The target was an acylphosphatase from the Rhizobium/Agrobacterium group.

Target sequence: MQAQREIMVIHGRFDPAPFLAWIVRHARKLGLHNEIAHASGDRIELRTEGPDELLSALEMACLLGPIEAWIDTIDRNLVHEHACDPCSPAFSPPPKNAP

Starting nanobody, numbered sequentially along the chain: QVQLQESGGGLVQAGGSLRLSCAASGSGSIIVLVDWDRQAPGKQRELVATIDYNGNADYADSVKGRFTISRDNAKNTVYLQMNSLKPEDTAVYYCNADIYIGGRVRPPYWGQGTQVTVSS

Predicted complex (target, then binder):
Amino acid sequence: MQAQREIMVIHGRFDPAPFLAWIVRHARKLGLHNEIAHASGDRIELRTEGPDELLSALEMACLLGPIEAWIDTIDRNLVHEHACDPCSPAFSPPPKNAP
Amino acid sequence: QVQLQESGGGLVQAGGSLRLSCAASGSGSIIVLVDWDRQAPGKQRELVATIDYNGNADYADSVKGRFTISRDNAKNTVYLQMNSLKPEDTAVYYCNADIYIGGRVRPPYWGQGTQVTVSS
């Protein structure tokens, strides 16, 4: 599957810490890369990367959310990048090994 | 500035127990998720256990039933209780965490690692 990069903006009313944990858990189950660029009680910005089908599954998980979350909208914006950057940034966190 | 500190490693005989701690410093920081990884000499780093803010925990098959991960929100600390230790559990153990602070979650913070050595 060809990977896509998107910015997902989640609008609503929620407690950031429990909802962020929900998002990270579901992204991991889907094998998606994600980065949380902003998080407050009414807006979360995710930079995500993966196959479109899995990104859509993550969106659905966010819409369902934990019991305390109220989701108004999720805006998905495709981020177009040219052919592979020749190198990853020199500064990267260590990779995790999944079981 | 947020820092992670692992502690609780050491030398223990097979069948023994150790409890590792991973504490986040920094006013207003909240641990969203913690992974405990380990790396033995000459081997790839592997995920041992994970726990998130909501208390959901997962374990590698090699440690299920022997290790228990837990969190103490008041101390902003995550624990890994390691029971029935085997020589193959010998490794450097690392915590790494997603931390919510200042309206965002920063890239994973990593501790320095703590050595666990299990002798027969």

All structures and effects on binding described here were computed, and none was measured.

## Round 1: position 33

Changing the nanobody's leucine 33 to methionine, in CDR1, was predicted to leave binding about the same. Leu33 lay against the target's Arg28, while the longer methionine also reached Val24 and Arg25 on the same helix. The extra reach brought no clear benefit, so the starting design remained the incumbent, the best so far.

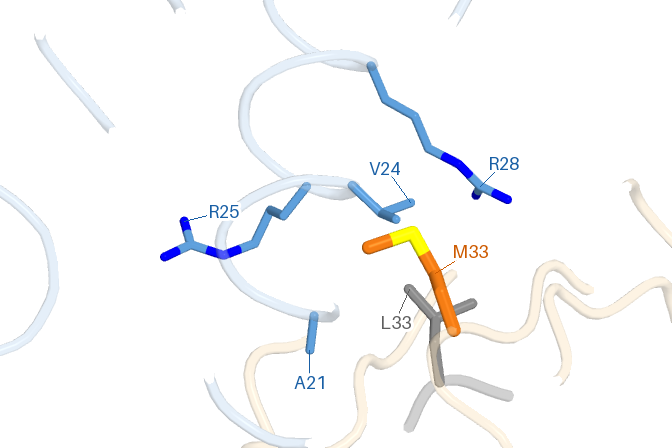
Leucine 33 to methionine beside the target's Val24, Arg25 and Arg28, with the old side chain gray, the new one orange and target residues blue. Here and below, any dashes link polar atoms that lie close in one sampled model; a bond that most other predictions lack is treated as absent in the text.

## Round 2: position 34

Valine 34 to alanine, also in CDR1, was expected to make little difference. Neither side chain made lasting contact with the target, which probably explained why trimming it mattered so little. The incumbent stayed.

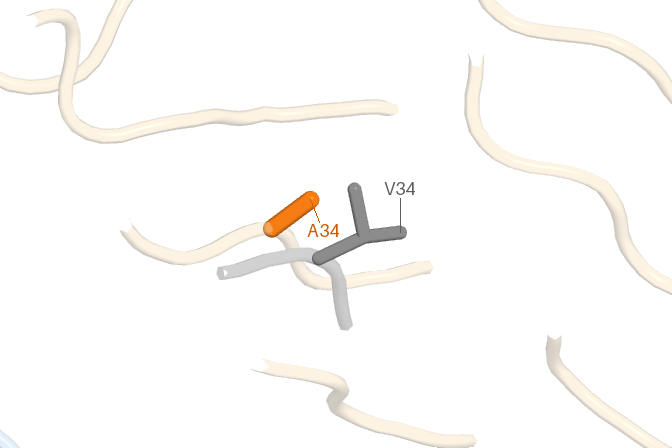
Valine 34 to alanine, with no target residue near enough to draw.

## Round 3: position 33

With leucine 33 changed to lysine, the nanobody was predicted to bind far worse. It no longer had a reliable modelled pose. Lysine resembles methionine in length and flexibility, but its positive charge was probably unwelcome beside the target's Arg28.

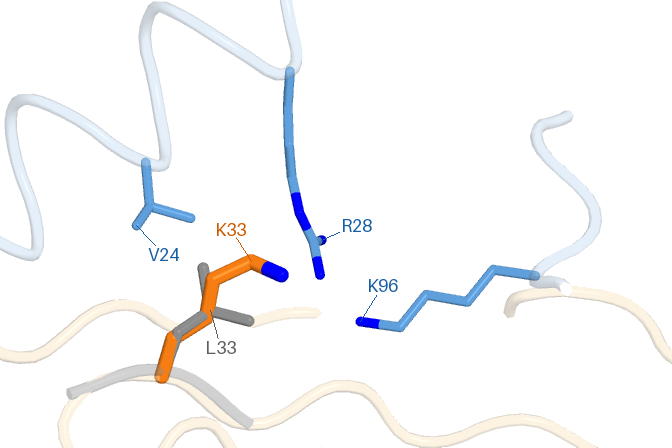
Leucine 33 to lysine, overlaid on the incumbent's pose near the target's Val24, Arg28 and Lys96.

## Round 4: position 54

Asparagine 54 to leucine, in CDR2, was expected to hurt badly. Asn54 had rested on the target's Pro18 and hydrogen-bonded to its backbone, whereas the mutant could not be placed with confidence. Proline's backbone offers only a carbonyl for such a bond, so its partner must be a donor. Leucine's side chain cannot fill that role, which likely explained the loss.

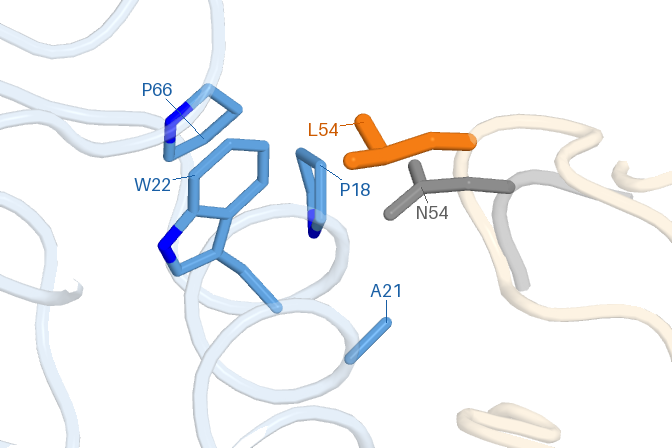
Asparagine 54 to leucine near the target's Pro18, Ala21 and Trp22.

## Round 5: position 56

The mutation of asparagine 56 to leucine in CDR2 was predicted neither to help nor to hurt appreciably. Both side chains leaned on the target's Arg25, suggesting that this contact did not need a polar group. The nanobody's Asp52 also gained a salt bridge to Arg25, but the variant did not displace the incumbent.

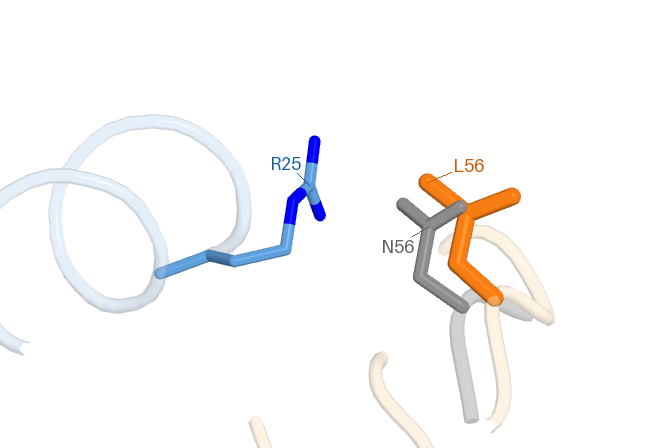
Asparagine 56 to leucine beside the target's Arg25.

## Round 6: position 52

Far worse binding was predicted for aspartate 52 to asparagine, in CDR2. Asp52 had sat against the target's Ala21, and with asparagine the pose became uncertain. The two residues are almost the same shape, so the lost negative charge was the likely cause, particularly with the target's Arg25 close enough to form the salt bridge seen in round 5.

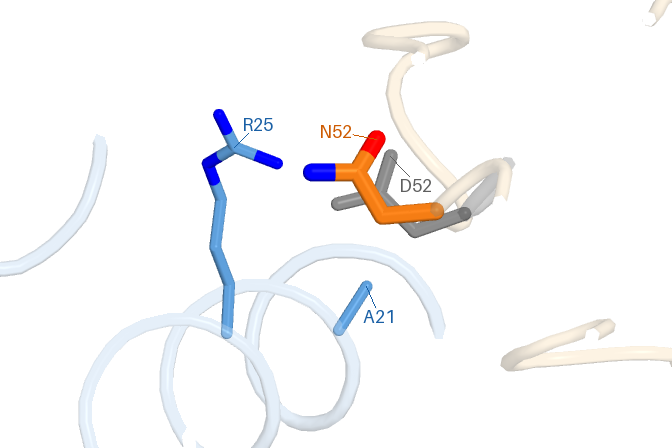
Aspartate 52 to asparagine, overlaid on the incumbent's pose by the target's Ala21 and Arg25.

## Round 7: position 35

Aspartate 35 to glycine, at the end of CDR1, was expected to hurt. Asp35 had formed a salt bridge with the target's Arg28, while glycine made no stable contact. The nanobody still docked, so this charge pair appeared useful without being essential to the pose.

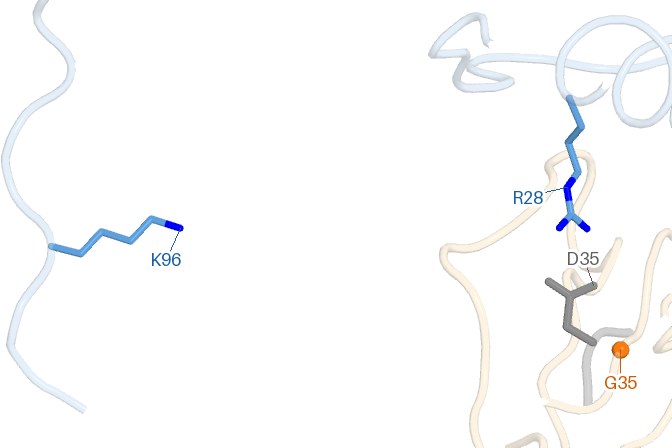
Aspartate 35 to glycine near the target's Arg28 and Lys96.

## Round 8: positions 52 and 103

A variant combining aspartate 52 to tyrosine with glycine 103 to serine was predicted to bind much worse. No dependable pose emerged. Tyrosine put a bulky, uncharged ring where Asp52 had met the target's Ala21. In CDR3, Gly103 had made a backbone-to-backbone hydrogen bond with the target's Ala39, and serine may have restricted the loop shape needed for it. Either mutation could have been responsible.

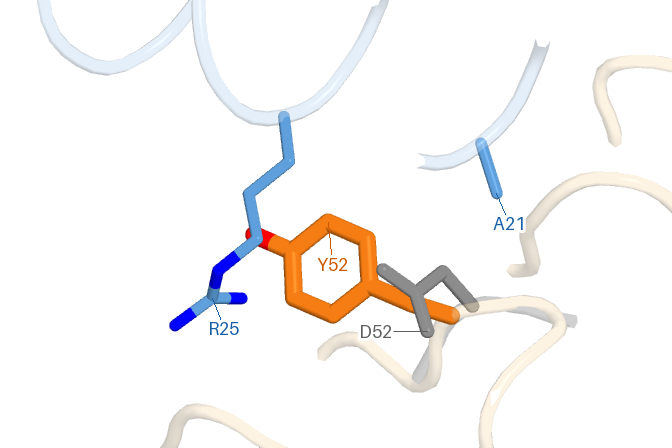
Aspartate 52 to tyrosine, overlaid on the incumbent's pose by the target's Ala21 and Arg25.

## Round 9: position 53

Replacing CDR2's tyrosine 53 with arginine was expected to hurt severely. The ring had covered the target's Ala17 and Pro18 at the start of the helix, and the mutant had no convincing placement. That small nonpolar patch probably suited a flat aromatic face better than a flexible, charged chain.

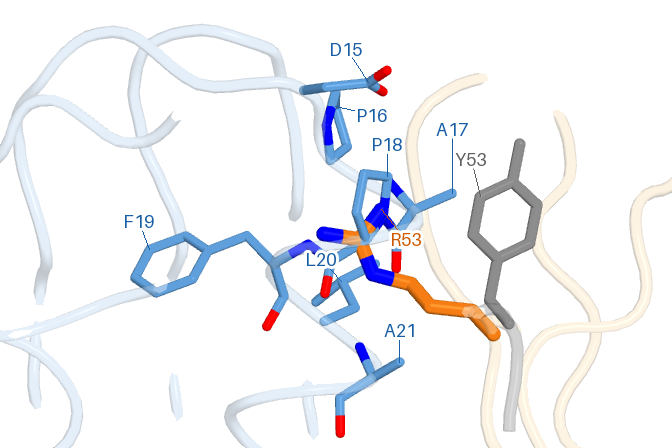
Tyrosine 53 to arginine, overlaid on the incumbent's pose near the target's Ala17 and Pro18.

## Round 10: positions 35 and 100

Together, aspartate 35 to phenylalanine and tyrosine 100 to arginine gave a nanobody predicted to bind far worse. Its position on the target was unresolved. Phenylalanine could not keep the salt bridge to the target's Arg28. Arginine replaced a CDR3 ring that had nestled against the target's Pro16, Leu20 and Ala39 and hydrogen-bonded to the Ala39 backbone. Both changes were plausibly costly, but their shares could not be separated.

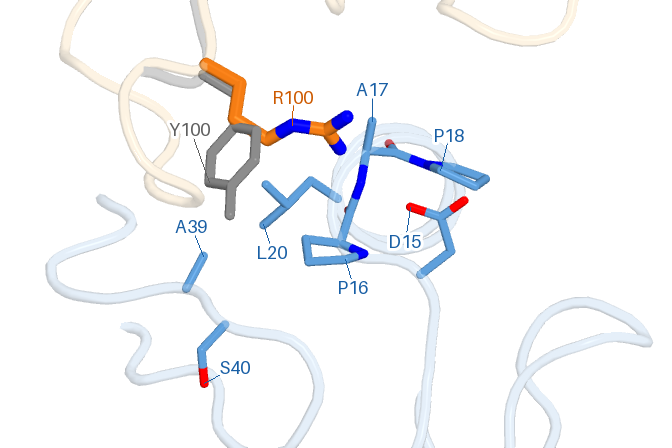
Tyrosine 100 to arginine, overlaid on the incumbent's pose among the target's Pro16, Leu20 and Ala39.

## Round 11: positions 53 and 54

Tyrosine 53 to methionine, paired with asparagine 54 to tyrosine, was expected to hurt a great deal. The original residues had jointly gripped the target's Ala17 and Pro18, and the variant lacked a trustworthy pose. Losing the ring at 53 or swapping the compact amide at 54 for a much larger group could each have disrupted that fit.

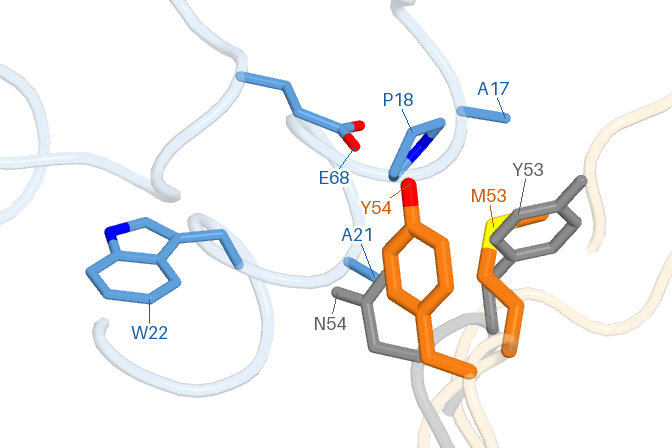
Tyrosine 53 to methionine and asparagine 54 to tyrosine near the target's Ala17, Pro18 and Trp22.

## Round 12: positions 58 and 107

With aspartate 58 changed to glutamate and proline 107 to glycine, the nanobody was predicted to bind better. In CDR2, Asp58 had formed a salt bridge with the target's Arg25, and the longer glutamate paired with both Arg25 and Lys29. Position 107 in CDR3 had no persistent target contact either way, although glycine may have relaxed the loop. The added charge pair was an appealing explanation, but neither mutation was tested alone. Both entered the new incumbent.

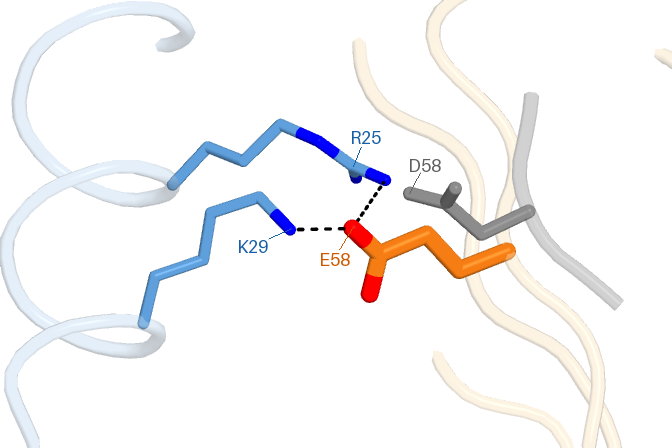
Aspartate 58 to glutamate beside the target's Arg25 and Lys29.

## Round 13: positions 54 and 56

Predicted binding was much worse for asparagine 54 to aspartate combined with asparagine 56 to alanine. The complex could not be modelled confidently. Aspartate removed the donor for the hydrogen bond to the target's Pro18, and alanine shortened the side chain lying on the target's Arg25. This round alone could not tell which mattered more.

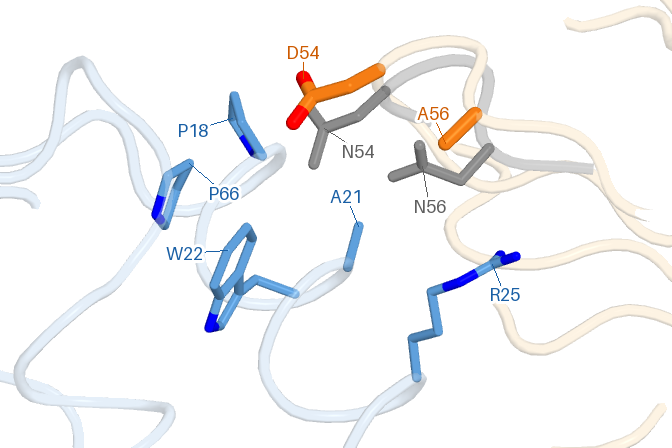
Asparagine 54 to aspartate and asparagine 56 to alanine near the target's Pro18 and Arg25.

## Round 14: position 33

Leucine 33 to methionine, now made on the incumbent carrying Glu58 and Gly107, was expected to help. Leu33 touched the target's Val24 and Arg28 here, and methionine added Arg25 as the pose shifted. Its flexible, uncharged chain could plausibly lie along the hydrocarbon stems of the arginines. The same contacts had brought no gain in round 1, so the benefit seemed to depend on the rest of the design. Met33 was carried forward.

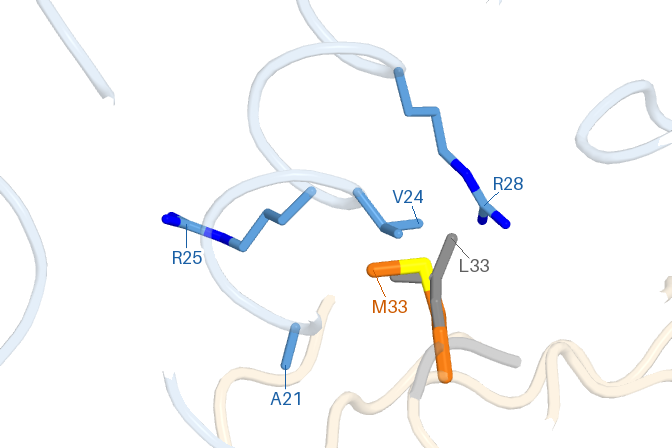
Leucine 33 to methionine beside the target's Val24, Arg25 and Arg28.

## Round 15: positions 58 and 105

The pairing of glutamate 58 to tyrosine with valine 105 to tryptophan was predicted to bind far worse. No credible pose remained. Tyrosine gave up the salt bridge that Glu58 now made with the target's Lys29. In CDR3, Val105 had fitted against the target's Leu20 and Ile36, with a main-chain hydrogen bond to Ile36, and tryptophan may have been too large there. The cause could not be pinned on either mutation.

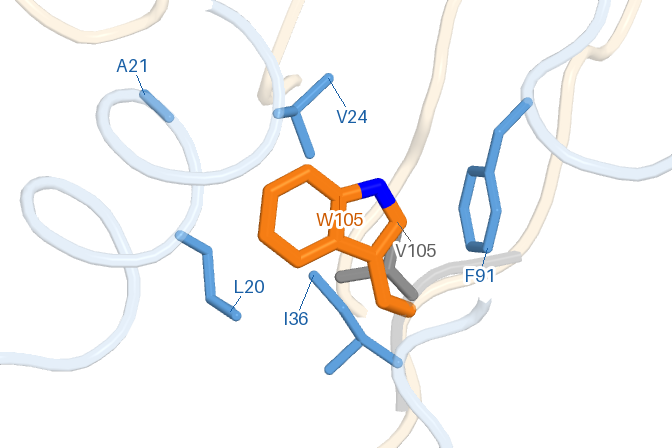
Valine 105 to tryptophan, overlaid on the incumbent's pose near the target's Leu20, Val24 and Ile36.

## Round 16: position 54

On its own, asparagine 54 to aspartate was expected to hurt badly. The well-defined pose, with Asn54 bonded to the target's Pro18, was lost. Aspartate keeps the shape but presents a negative acceptor to a backbone carbonyl. Taken with the leucine result, this suggested a need for a compact hydrogen-bond donor, and this mutation may have sufficed to explain round 13.

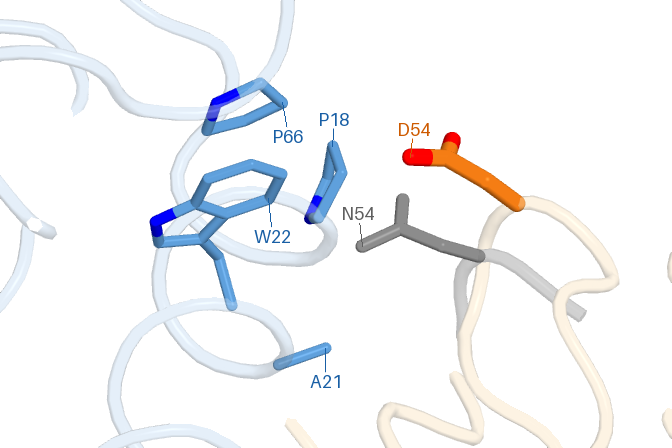
Asparagine 54 to aspartate near the target's Pro18, Ala21 and Trp22.

## Round 17: position 32

A nanobody with valine 32 changed to isoleucine in CDR1 was predicted to bind better. Val32 sat on the target's Leu20, Ala21 and Val24, and isoleucine kept those contacts while extending to Ala17. The extra carbon probably filled this hydrophobic helix face more completely while preserving valine's branched shape. This variant became the incumbent.

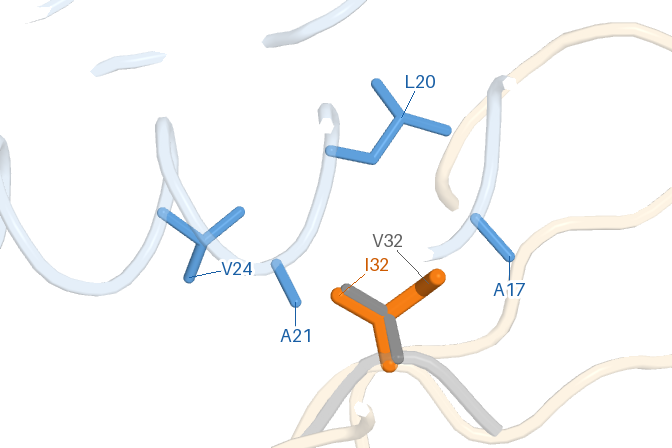
Valine 32 to isoleucine against the target's Ala17, Leu20, Ala21 and Val24.

## Round 18: positions 35 and 52

Aspartate 35 to glycine together with aspartate 52 to tyrosine was expected to hurt greatly. In the incumbent, these aspartates formed salt bridges with the target's Arg28 and Arg25 respectively, and without them the docking was uncertain. Glycine 35 alone had been less damaging in an earlier design, which suggested that the change at 52 added to the harm.

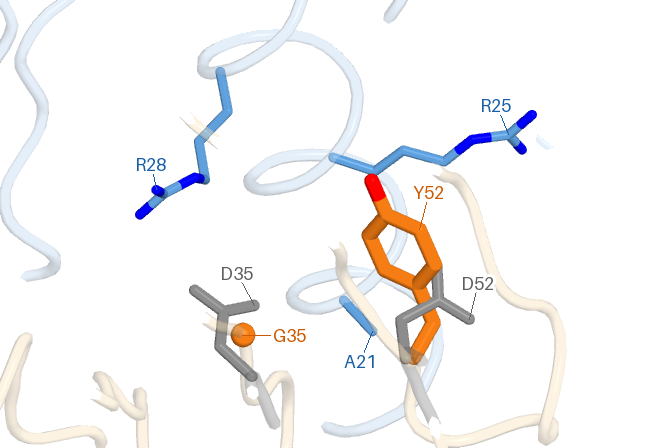
Aspartate 35 to glycine and aspartate 52 to tyrosine near the target's Ala21, Arg25 and Arg28.

## Round 19: position 32

For isoleucine 32 to methionine, the prediction was far worse binding. Ile32 had fitted against the target's Ala17, Leu20, Ala21 and Val24, but the mutant had no secure pose. Since valine and isoleucine were both accommodated, the site seemed to need a compact, branched side chain, and hydrophobicity alone was apparently insufficient.

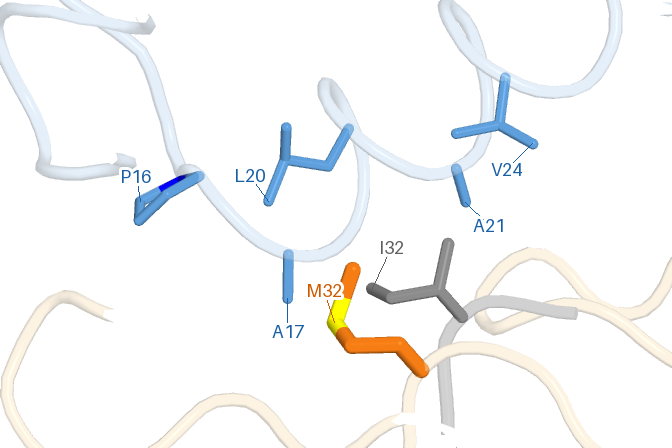
Isoleucine 32 to methionine, with the target's Ala17, Leu20, Ala21 and Val24 drawn.

## The final design and what the predictions favored

The best design was the round 17 incumbent, carrying valine 32 to isoleucine, leucine 33 to methionine, aspartate 58 to glutamate and proline 107 to glycine. It had a confidently modelled interface and was predicted to bind far better than the start.

Final sequence: QVQLQESGGGLVQAGGSLRLSCAASGSGSIIIMVDWDRQAPGKQRELVATIDYNGNAEYADSVKGRFTISRDNAKNTVYLQMNSLKPEDTAVYYCNADIYIGGRVRGPYWGQGTQVTVSS

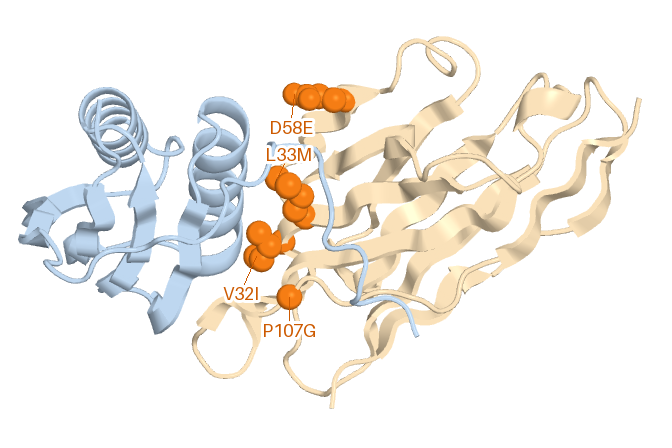
The whole final complex, with the target pale blue, the nanobody pale orange and side chains that differ from the start as orange spheres.

The predictions favored a binder matched to the changing chemistry along the target's helix. At its nonpolar start, they favored the nanobody's aromatic Tyr53 over the target's Ala17 and Pro18, the small donor Asn54 at the Pro18 backbone, and a branched isoleucine at 32 against Ala17, Leu20, Ala21 and Val24. Farther along, the target's Arg25, Arg28 and Lys29 called for acidic partners, supplied by Asp52, Asp35 and Glu58 respectively, with uncharged Met33 lying along the arginines. Positions 34 and 56 tolerated the single substitutions tried.

In CDR3, Tyr100 and Val105 covered the target's Leu20, and together with Gly103 they hydrogen-bonded to the strand backbone at the target's Ala39 and Ile36. These three were only changed in paired mutations, so their individual importance remained uncertain.

The predictions argued against a positive charge at 33 or 53, removing the acid at 35 or 52, losing the donor at 54, and a long unbranched chain at 32. The favored changes at the interface were small extensions that kept each side chain's chemistry and reached a little more of the target.